The target is the S-adenosylmethionine decarboxylase proenzyme from Gemmatimonadota.

Target sequence: MIPANTAGHEWVVEAFGCEPARLASPPVLHALFDAMIRELALHPVAPAQWHRFPEPGGITGMVMLAESHLTIHTFPEHGSACINLFCCTPRASWAWGERLRDLLGAEDVVVREFARDYVGGARVSVGGTAP

Starting minibinder sequence: NKGFKISVDQEFDLFDEFLKRFRAYAEKYGLPPYGPKADKKALKAFDVFIKAAEKRQSKDYPKIMDEVLEEALSQ

Backbone model:
Amino acid sequence: MIPANTAGHEWVVEAFGCEPARLASPPVLHALFDAMIRELALHPVAPAQWHRFPEPGGITGMVMLAESHLTIHTFPEHGSACINLFCCTPRASWAWGERLRDLLGAEDVVVREFARDYVGGARVSVGGTAP
Amino acid sequence: NKGFKISVDQEFDLFDEFLKRFRAYAEKYGLPPYGPKADKKALKAFDVFIKAAEKRQSKDYPKIMDEVLEEALSQ
């Protein structure tokens, strides 16, 4: 069994059915990062960096955190956004569905969580017995 | 510049400053500076700020921000 401090968590999140205007809005996306940082107790080490594309108007953003990073890339033309949060220590999940609906108008949110193993020697065979 | 519009690049920087001022005003008037209601209010007030700056054709952003926030939060 891997001790908690030898592993981390990554969330790979897709938001669908979002309001396109919000996905193209700097203040909305700034507010989203600010809410995540506050509500998950994340620790930025530098200001977030943002870039908006002239067409189709999507925005990409990232912020470097003390032990992790947070990124987003929006697709107003599809009404969707892709979010990655990596935390190098265990952390409770965020209320992704509710908060992305609140801030982006998301109608559906898919969250995939991945354990990140730094040690490499604590693996368990799935569905079988060791030979 | 007459007829200016605030650009998307400026909105990133301006909102960062605006949000800090919003929170100071919210605290001054005993309102929640954070949370879903605060977020909605800050975003609405920022839209008012953008429109006011463009209508006045004024780049005195701190002055306009303070005026907008005083009107929005002093009540």
């Amino acid at each position: 069994m891997i001790p908690a401090n030898t592993a981390g968590h990554e969330w790979v999140v897709e938001a669908f059915g979002c309001e396109p205007a919000r996905l193209a809005s700097p203040p909305v996306l700034h507010a989203l990062f600010d809410a995540m940082i506050r509500e998950l107790a994340l620790h930025p080490v530098a200001p977030a960096q943002w870039h908006r594309f002239p067409e189709p108007g999507g925005i990409t953003g990232m912020v470097m955190l003390a032990e992790s990073h947070l990124t987003i890339h929006t697709f107003p033309e599809h009404g969707s956004a892709c979010i990655n949060l990596f935390c190098c220590t265990p952390r409770a999940s965020w209320a992704w569905g509710e908060r992305l609906r609140d801030l982006l108008g998301a109608e559906d949110v898919v969250v995939r969580e991945f354990a990140r193993d730094y040690v490499g020697g604590a693996r368990v065979s799935v569905g079988g017995t060791a030979p | 510049n007459k007829g200016f519009k605030i650009s998307v690049d400026q909105e990133f920087d301006l909102f960062d400053e605006f949000l800090k001022r919003f929170r100071a005003y919210a605290e001054k008037y005993g309102l929640p500076p954070y949370g879903p209601k605060a977020d909605k209010k800050a975003l609405k007030a920022f839209d008012v700020f953008i429109k006011a700056a463009e209508k006045r054709q004024s780049k005195d952003y701190p002055k306009i921000m303070d005026e907008v926030l005083e009107e929005a939060l002093s009540q």

Every structure and binding outcome here comes from computation, and none from measurement.

Does p.Phe12Tyr + p.Tyr34Phe improve on the template, meaning the best design so far, initially the starting binder?

No, predicted binding is far worse. In the template, binder Phe12 on the first helix rests against target Pro26, Trp50 and Ile59, while binder Tyr34 in the loop meets target Arg38. The candidate cannot be placed reliably. A hydroxyl may be costly in that nonpolar patch, but either replacement could be responsible.

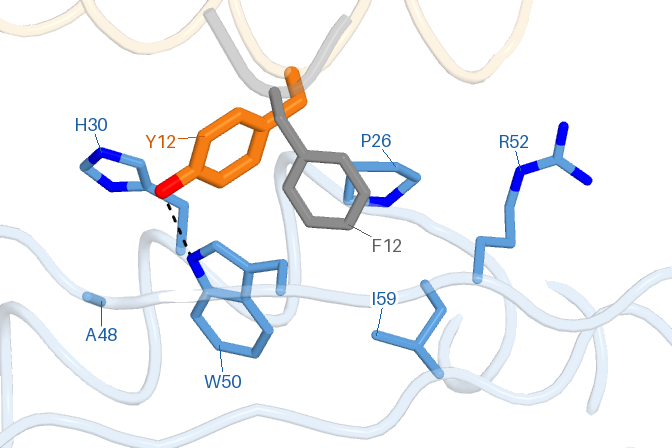
Binder p.Phe12Tyr near target Pro26, Trp50 and Ile59, with the old side chain gray, the new one orange and target residues blue. The close-ups each come from a single predicted structure, whose polar contacts are dashed; the description keeps to bonds found in a majority of the models.

Is p.Asp16Thr + p.Leu43Phe a poorer binder than the template, as my colleague thinks?

Yes, it is predicted to be much poorer. Binder Thr16 keeps the hydrogen bond to target His30 but loses aspartate's packing against it. On the second helix, binder Phe43 touches target Pro27, Val28 and Ala31, as leucine does. The salt bridge from binder Asp39 to target Arg99 also disappears, perhaps because the bulkier ring disturbs the fit nearby.

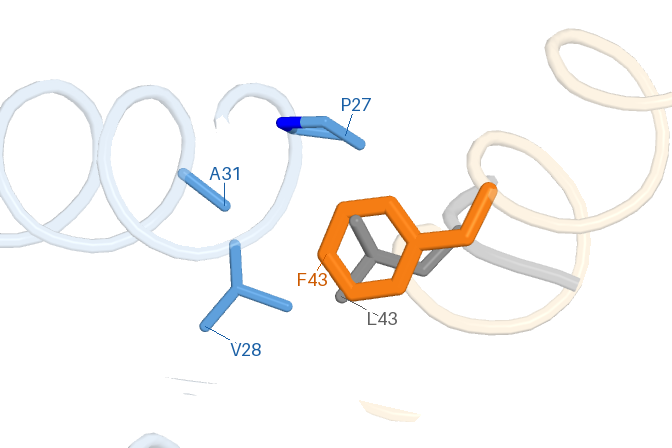
Binder p.Leu43Phe beside target Pro27, Val28 and Ala31.

How would you categorise p.Arg23Glu + p.Asp39Trp: affinity-enhancing, affinity-reducing or affinity-neutral?

Strongly affinity-reducing, by prediction. The salt bridges from binder Arg23 to target Asp34 and from binder Asp39 to target Arg99 both go. Binder Glu23 finds no lasting partner, and Trp39 lies against target Pro27 and Ala31 in a shifted pose. Fresh contacts around target Trp50 apparently cannot make up for the lost charge pairs.

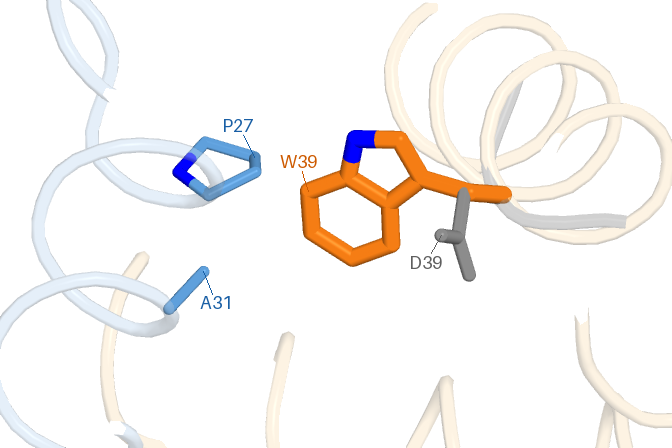
Binder p.Asp39Trp near target Pro27 and Ala31, with the old binder laid onto the new pose.

True or false: with p.Leu19Lys + p.Pro36Arg, the binder no longer binds as well as the template?

True, modelled binding falls sharply. The template's Leu19 touches target Asp34, and its Pro36 touches target Asp102. Positive charges beside these acids look attractive on paper, yet the candidate has no dependable pose, so its contacts cannot explain the loss.

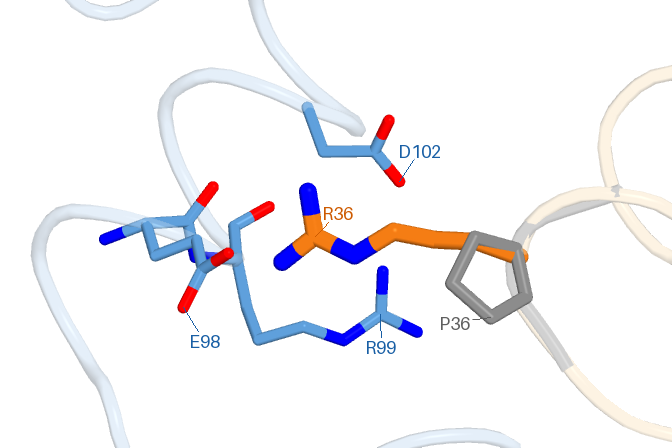
Binder p.Pro36Arg, overlaid on the earlier pose, near target Glu98, Arg99 and Asp102.

Imagine a binder that differs from the template only by p.Phe12Met. How would its affinity compare?

Its predicted affinity is lower. Binder Met12 retains target Pro26 and Trp50 and picks up His30, but no longer reaches Ile59. A broad, largely nonpolar ring probably fills this patch better than a narrow, flexible chain.

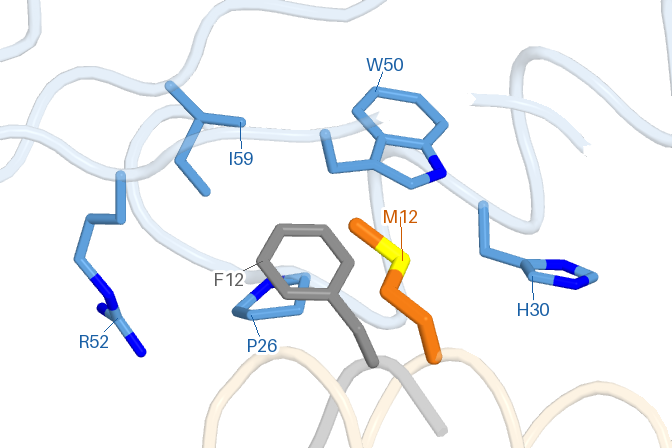
Binder p.Phe12Met among target Pro26, His30, Trp50 and Ile59.

Does p.Glu11Gln improve binding to the target?

Yes, predicted binding improves, and this candidate becomes the template. Binder residue 11 leans on target Pro26 both before and after. A neutral amide may be easier than a charged carboxylate to hold against that nonpolar ring, but the contacts do not show why it helps. The only new feature, binder Asp39 approaching the like-charged target Glu39, would ordinarily be unfavorable.

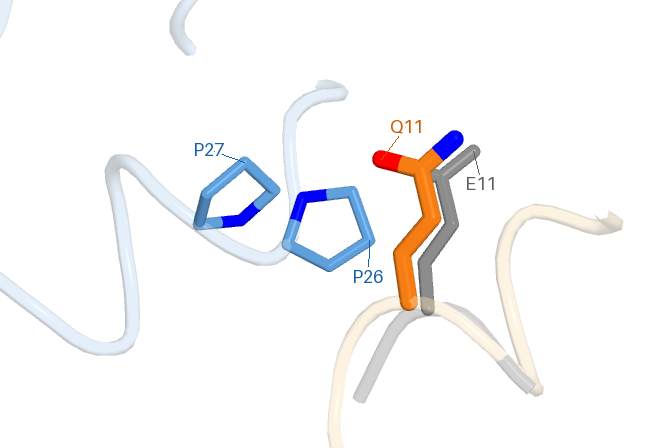
Binder p.Glu11Gln beside target Pro26 and Pro27.

My colleague thinks p.Arg23Phe + p.Phe46Ile binds more poorly than the template. What is your opinion?

The prediction agrees, by a wide margin. Phenylalanine cannot reproduce the salt bridge from binder Arg23 to target Asp34, and isoleucine removes the binder's Phe46 ring from target Pro27. Either loss could matter, and no trustworthy complex emerges.

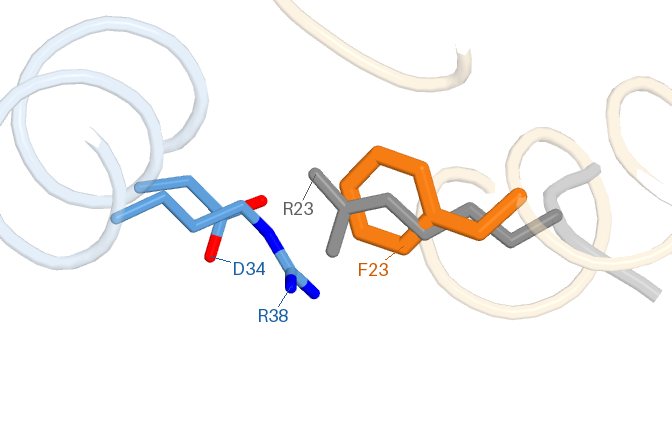
Binder p.Arg23Phe near target Asp34 and Arg38.

Is p.Phe15Met + p.Asp16Leu affinity-enhancing, affinity-reducing or affinity-neutral?

It is computed to be severely affinity-reducing. In the template, binder Phe15 covers target Pro27, His30 and Ala31, while binder Asp16 hydrogen-bonds to that same histidine. The candidate gives up both the ring and the hydrogen-bonding group, which may be why its position on the target is uncertain.

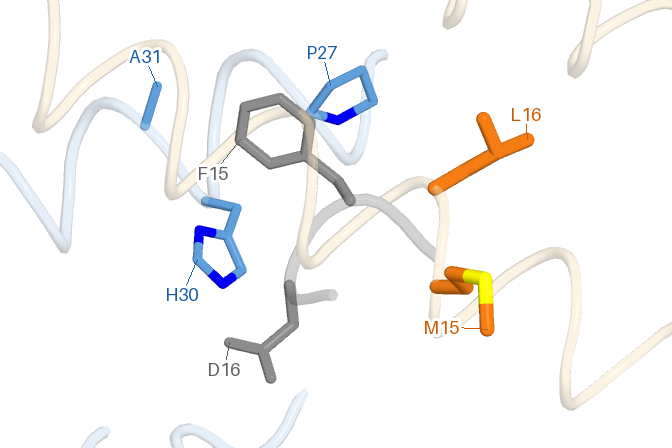
Binder p.Phe15Met + p.Asp16Leu, overlaid on the earlier pose, near target Pro27, His30 and Ala31.

True or false: p.Asp16Tyr + p.Phe46Leu leaves the binder weaker than the template?

True, it is expected to bind far less well. A large phenol replaces the binder's compact Asp16 beside target His30, and leucine replaces the binder ring that meets target Pro27. Crowding at the first site and poorer coverage at the second are plausible, but there is no reliable pose to confirm either.

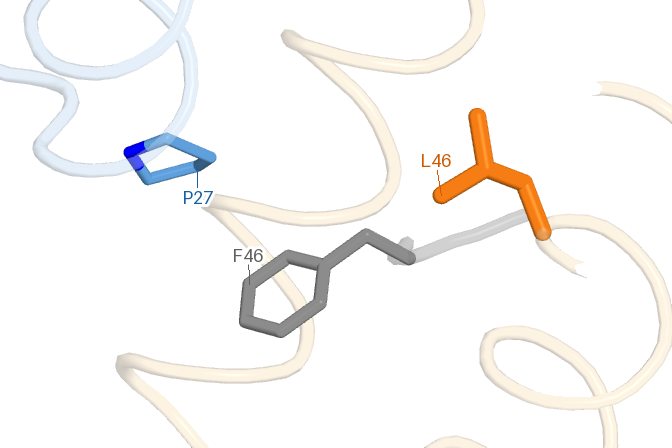
Binder p.Phe46Leu, overlaid on the earlier pose, beside target Pro27.

Suppose the template receives only p.Lys40Leu + p.Leu43Glu. What happens to its affinity?

Computed affinity is much lower. Binder Lys40 only grazes target Asp102, and Leu40 makes no stable contact. Binder Glu43 keeps target Pro27 and forms a salt bridge with target Arg22, but gives up leucine's contacts with Val28 and Ala31 as the binder shifts. A charge probably suits that nonpolar surface poorly, although it is not tested alone.

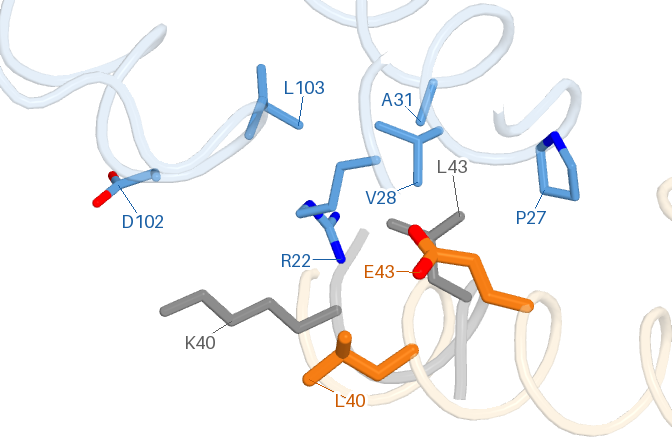
Binder p.Lys40Leu + p.Leu43Glu with target Arg22, Pro27, Val28, Ala31 and Asp102.

Does p.Phe12Gln + p.Leu43Glu strengthen binding?

No, it greatly weakens predicted binding, and no convincing pose remains. The template's Phe12 covers target Pro26, Trp50 and Ile59, and its Leu43 covers target Pro27, Val28 and Ala31. Polar side chains at these sites would presumably have to shed water with little compensation.

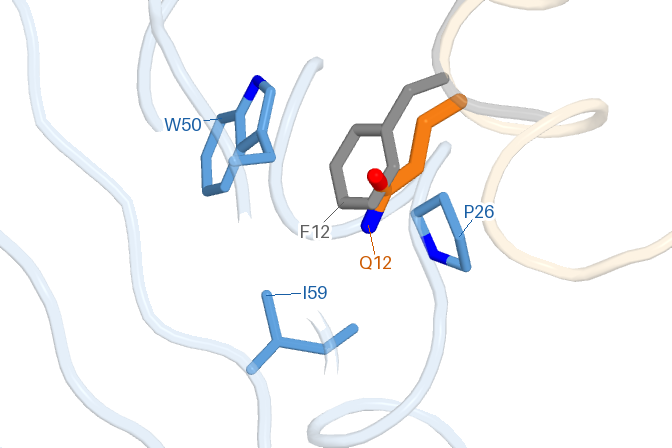
Binder p.Phe12Gln, overlaid on the earlier pose, near target Pro26, Trp50 and Ile59.

Is it true, as my colleague suspects, that p.Asp39Asn binds less well than the template?

Yes, its modelled binding is weaker. Binder Asn39 loses the salt bridge to target Arg99 and merely brushes target Leu103. Binder Pro36 also parts from target Arg99, and binder Leu43 from target Ala31. Since asparagine is about the size of aspartate, the negative charge seems worth keeping, even with target Glu39 nearby.

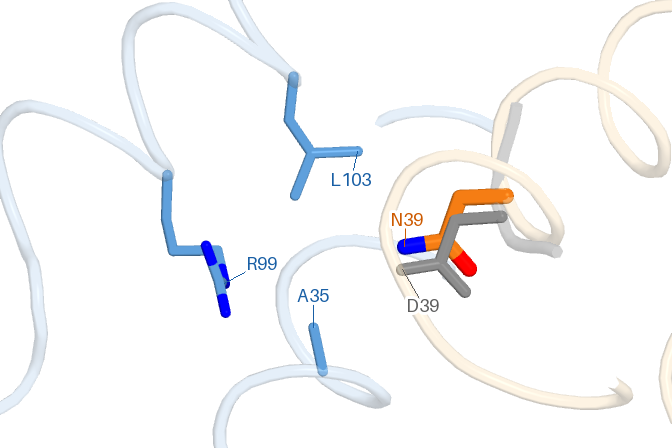
Binder p.Asp39Asn near target Ala35, Arg99 and Leu103.

Where does p.Asp39Glu + p.Lys51Ala belong: affinity-enhancing, affinity-reducing or affinity-neutral?

Affinity-enhancing in the prediction, so both replacements join Gln11 in the template. Binder Glu39 preserves the salt bridge to target Arg99 and now rests against target Leu103, while remaining near the target's own Glu39. Binder Leu43 loses target Ala31. Glutamate's extra methylene may supply useful packing, but the replacement at binder position 51 could also contribute, although neither lysine nor alanine there holds a target contact.

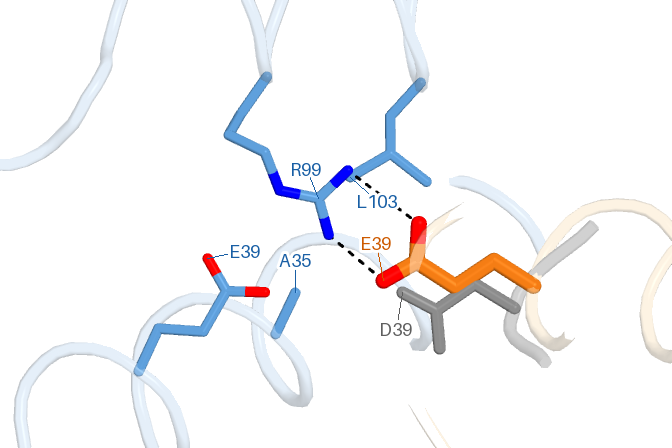
Binder p.Asp39Glu with target Ala35, Glu39, Arg99 and Leu103.

True or false: with p.Asp16Leu, the binder falls short of the template?

True, predicted binding is far weaker, and the candidate has no well-defined placement. Leucine is similar to aspartate in shape, but its side chain cannot hydrogen-bond to target His30. Because this replacement comes alone, it suggests that a polar partner for the histidine is important at binder position 16.

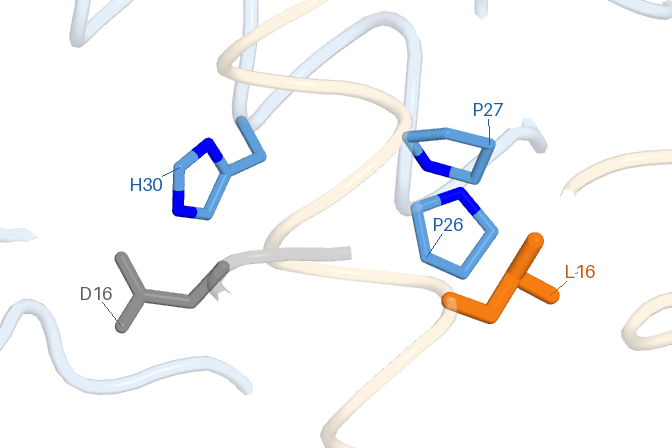
Binder p.Asp16Leu, overlaid on the earlier pose, near target Pro26, Pro27 and His30.

Picture the template with just p.Asp9Pro + p.Phe12Leu. How would its affinity compare?

Expected affinity is far lower, with no credible pose. Binder Asp9 has no persistent target contact, but proline lacks a backbone amide hydrogen and may disrupt the first helix. Binder Leu12 also offers less surface than phenylalanine to target Pro26, Trp50 and Ile59. The two effects cannot be separated.

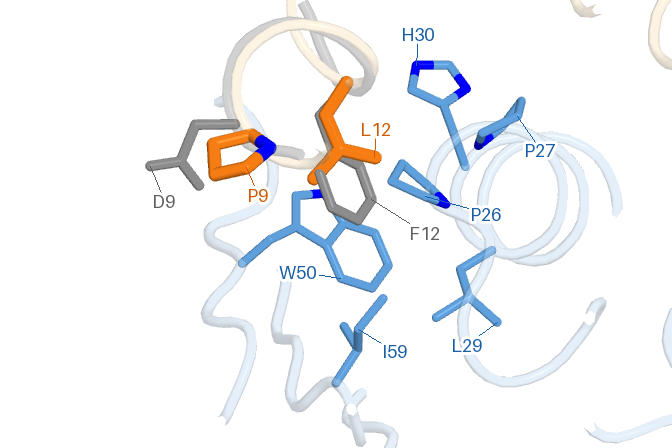
Binder p.Asp9Pro + p.Phe12Leu, overlaid on the earlier pose, near target Pro26, Trp50 and Ile59.

Does p.Arg23Glu + p.Tyr34Leu improve binding?

No, computed binding is much worse. Binder Leu34 still lies against target Arg38, as tyrosine does. Binder Glu23, however, loses arginine's salt bridge to target Asp34 and hardly reaches Arg38. The charge reversal looks the likelier cause, though the smaller loop residue may share the blame.

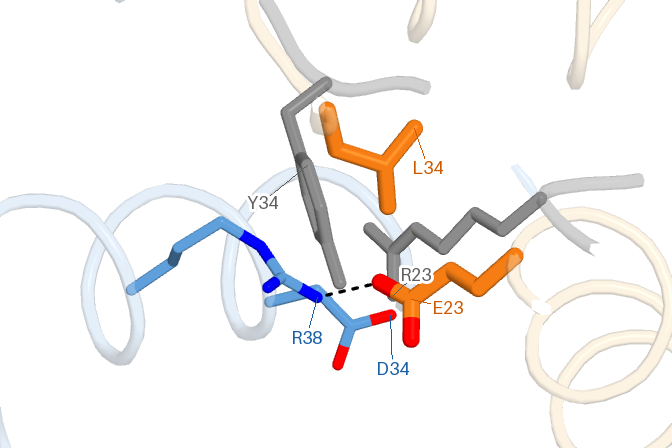
Binder p.Arg23Glu + p.Tyr34Leu beside target Asp34 and Arg38.

My colleague expects p.Val8Ala + p.Phe12Trp to bind more poorly than the template. Do you agree?

No, it is predicted to bind more strongly, and it becomes the template. Binder Trp12 keeps phenylalanine's contacts with target Pro26, Trp50 and Ile59 and extends to Leu29 and His30. Binder Ala8 touches target Pro26 and Arg52, as valine does. The larger ring probably fills the patch more completely, and alanine, a helical turn away, may give it room, but neither replacement is tested alone.

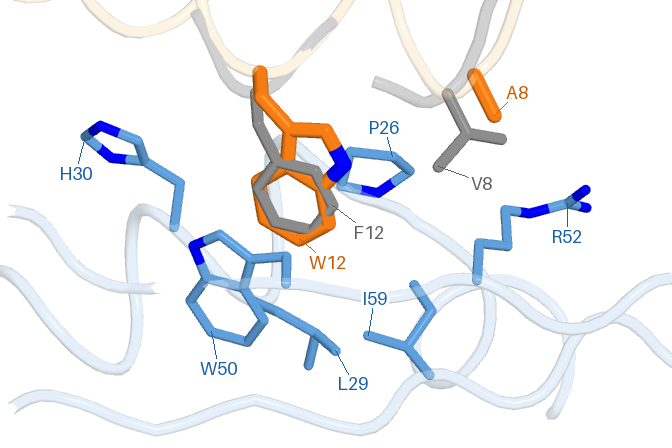
Binder p.Val8Ala + p.Phe12Trp among target Pro26, Leu29, His30, Trp50, Arg52 and Ile59.

Would you call p.Phe15Trp + p.Arg23Tyr affinity-enhancing, affinity-reducing or affinity-neutral?

Heavily affinity-reducing, as modelled. Binder Trp15 keeps target Pro27 and His30 but loses Ala31. Binder Tyr23 forfeits the salt bridge to target Asp34 and only skims Arg38. Binder Trp12 and Pro36 also lose touch with target Leu29 and Arg99, respectively, which suggests that the fit suffers beyond the replaced sites.

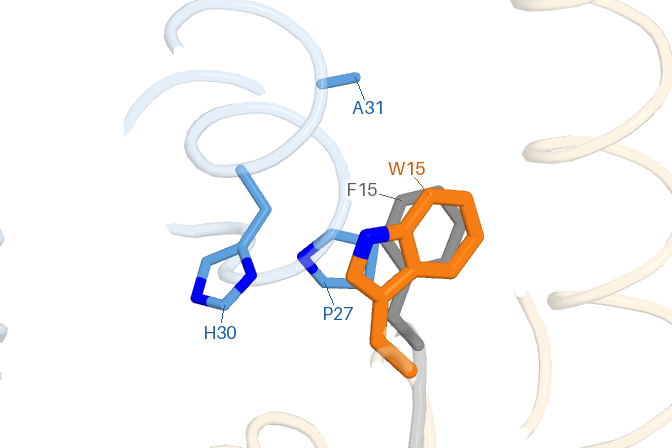
Binder p.Phe15Trp beside target Pro27, His30 and Ala31.

True or false: with p.Tyr34Asp + p.Pro36Gln, the binder no longer matches the template?

True, predicted binding drops steeply. Binder Asp34 keeps tyrosine's contact with target Arg38 and adds a salt bridge, while binder Gln36 meets target Arg99, as proline does. Binder Leu43 even regains target Ala31. These contacts do not account for the result; tyrosine and proline may help shape the loop and the adjoining helix.

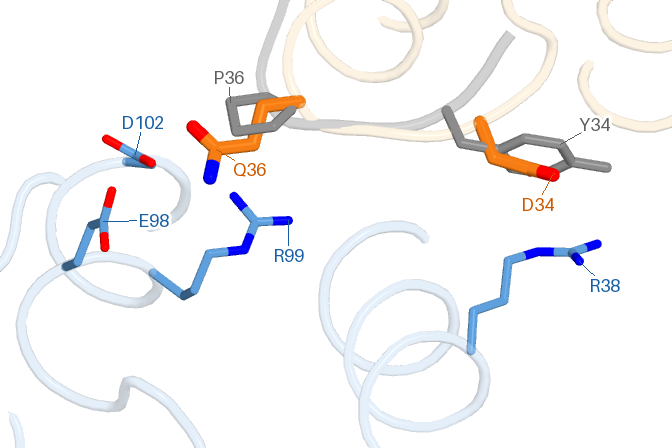
Binder p.Tyr34Asp + p.Pro36Gln near target Arg38, Glu98, Arg99 and Asp102.

Which design comes out best overall?

It carries p.Val8Ala + p.Glu11Gln + p.Phe12Trp + p.Asp39Glu + p.Lys51Ala. Its predicted binding is far better than that of the starting binder, and its interface is modelled with confidence.

Final sequence: NKGFKISADQQWDLFDEFLKRFRAYAEKYGLPPYGPKAEKKALKAFDVFIAAAEKRQSKDYPKIMDEVLEEALSQ

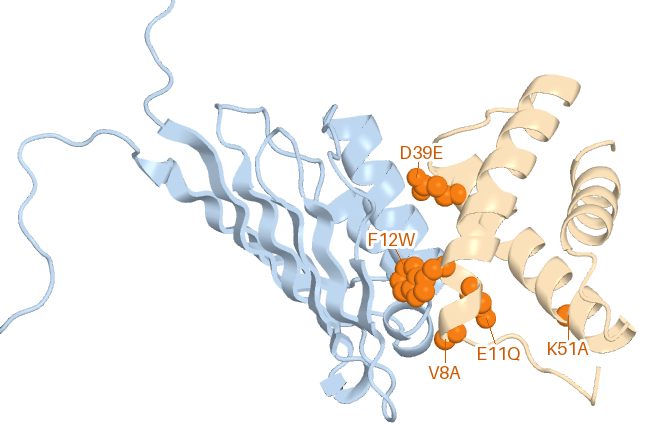
The whole final complex, with the target pale blue, the binder pale orange and side chains that differ from the start as orange spheres.

What does this target want from a binder?

The predictions favor a nonpolar center built around a large aromatic side chain at binder position 12. Tryptophan, paired with Ala8, does best against target Pro26, Leu29, His30, Trp50 and Ile59. Binder Phe15, Leu43 and Phe46 gather around target Pro27, and neutral glutamine is preferred to glutamate at binder position 11.

Around that center, they favor specific polar partners: binder Asp16 for target His30, binder Arg23 for target Asp34, and an acid at binder position 39 for target Arg99. Glutamate there, introduced together with Ala51, also reaches target Leu103. Binder Tyr34 and Pro36 appear worth retaining.

The clearest things to avoid, each tested alone, are leucine at binder position 16, methionine at 12 and asparagine at 39. Paired replacements argue less directly against removing binder Arg23, changing Phe15 or Phe46, putting a charge at 43, or placing proline in the first helix. A new salt bridge does not by itself promise better predicted binding.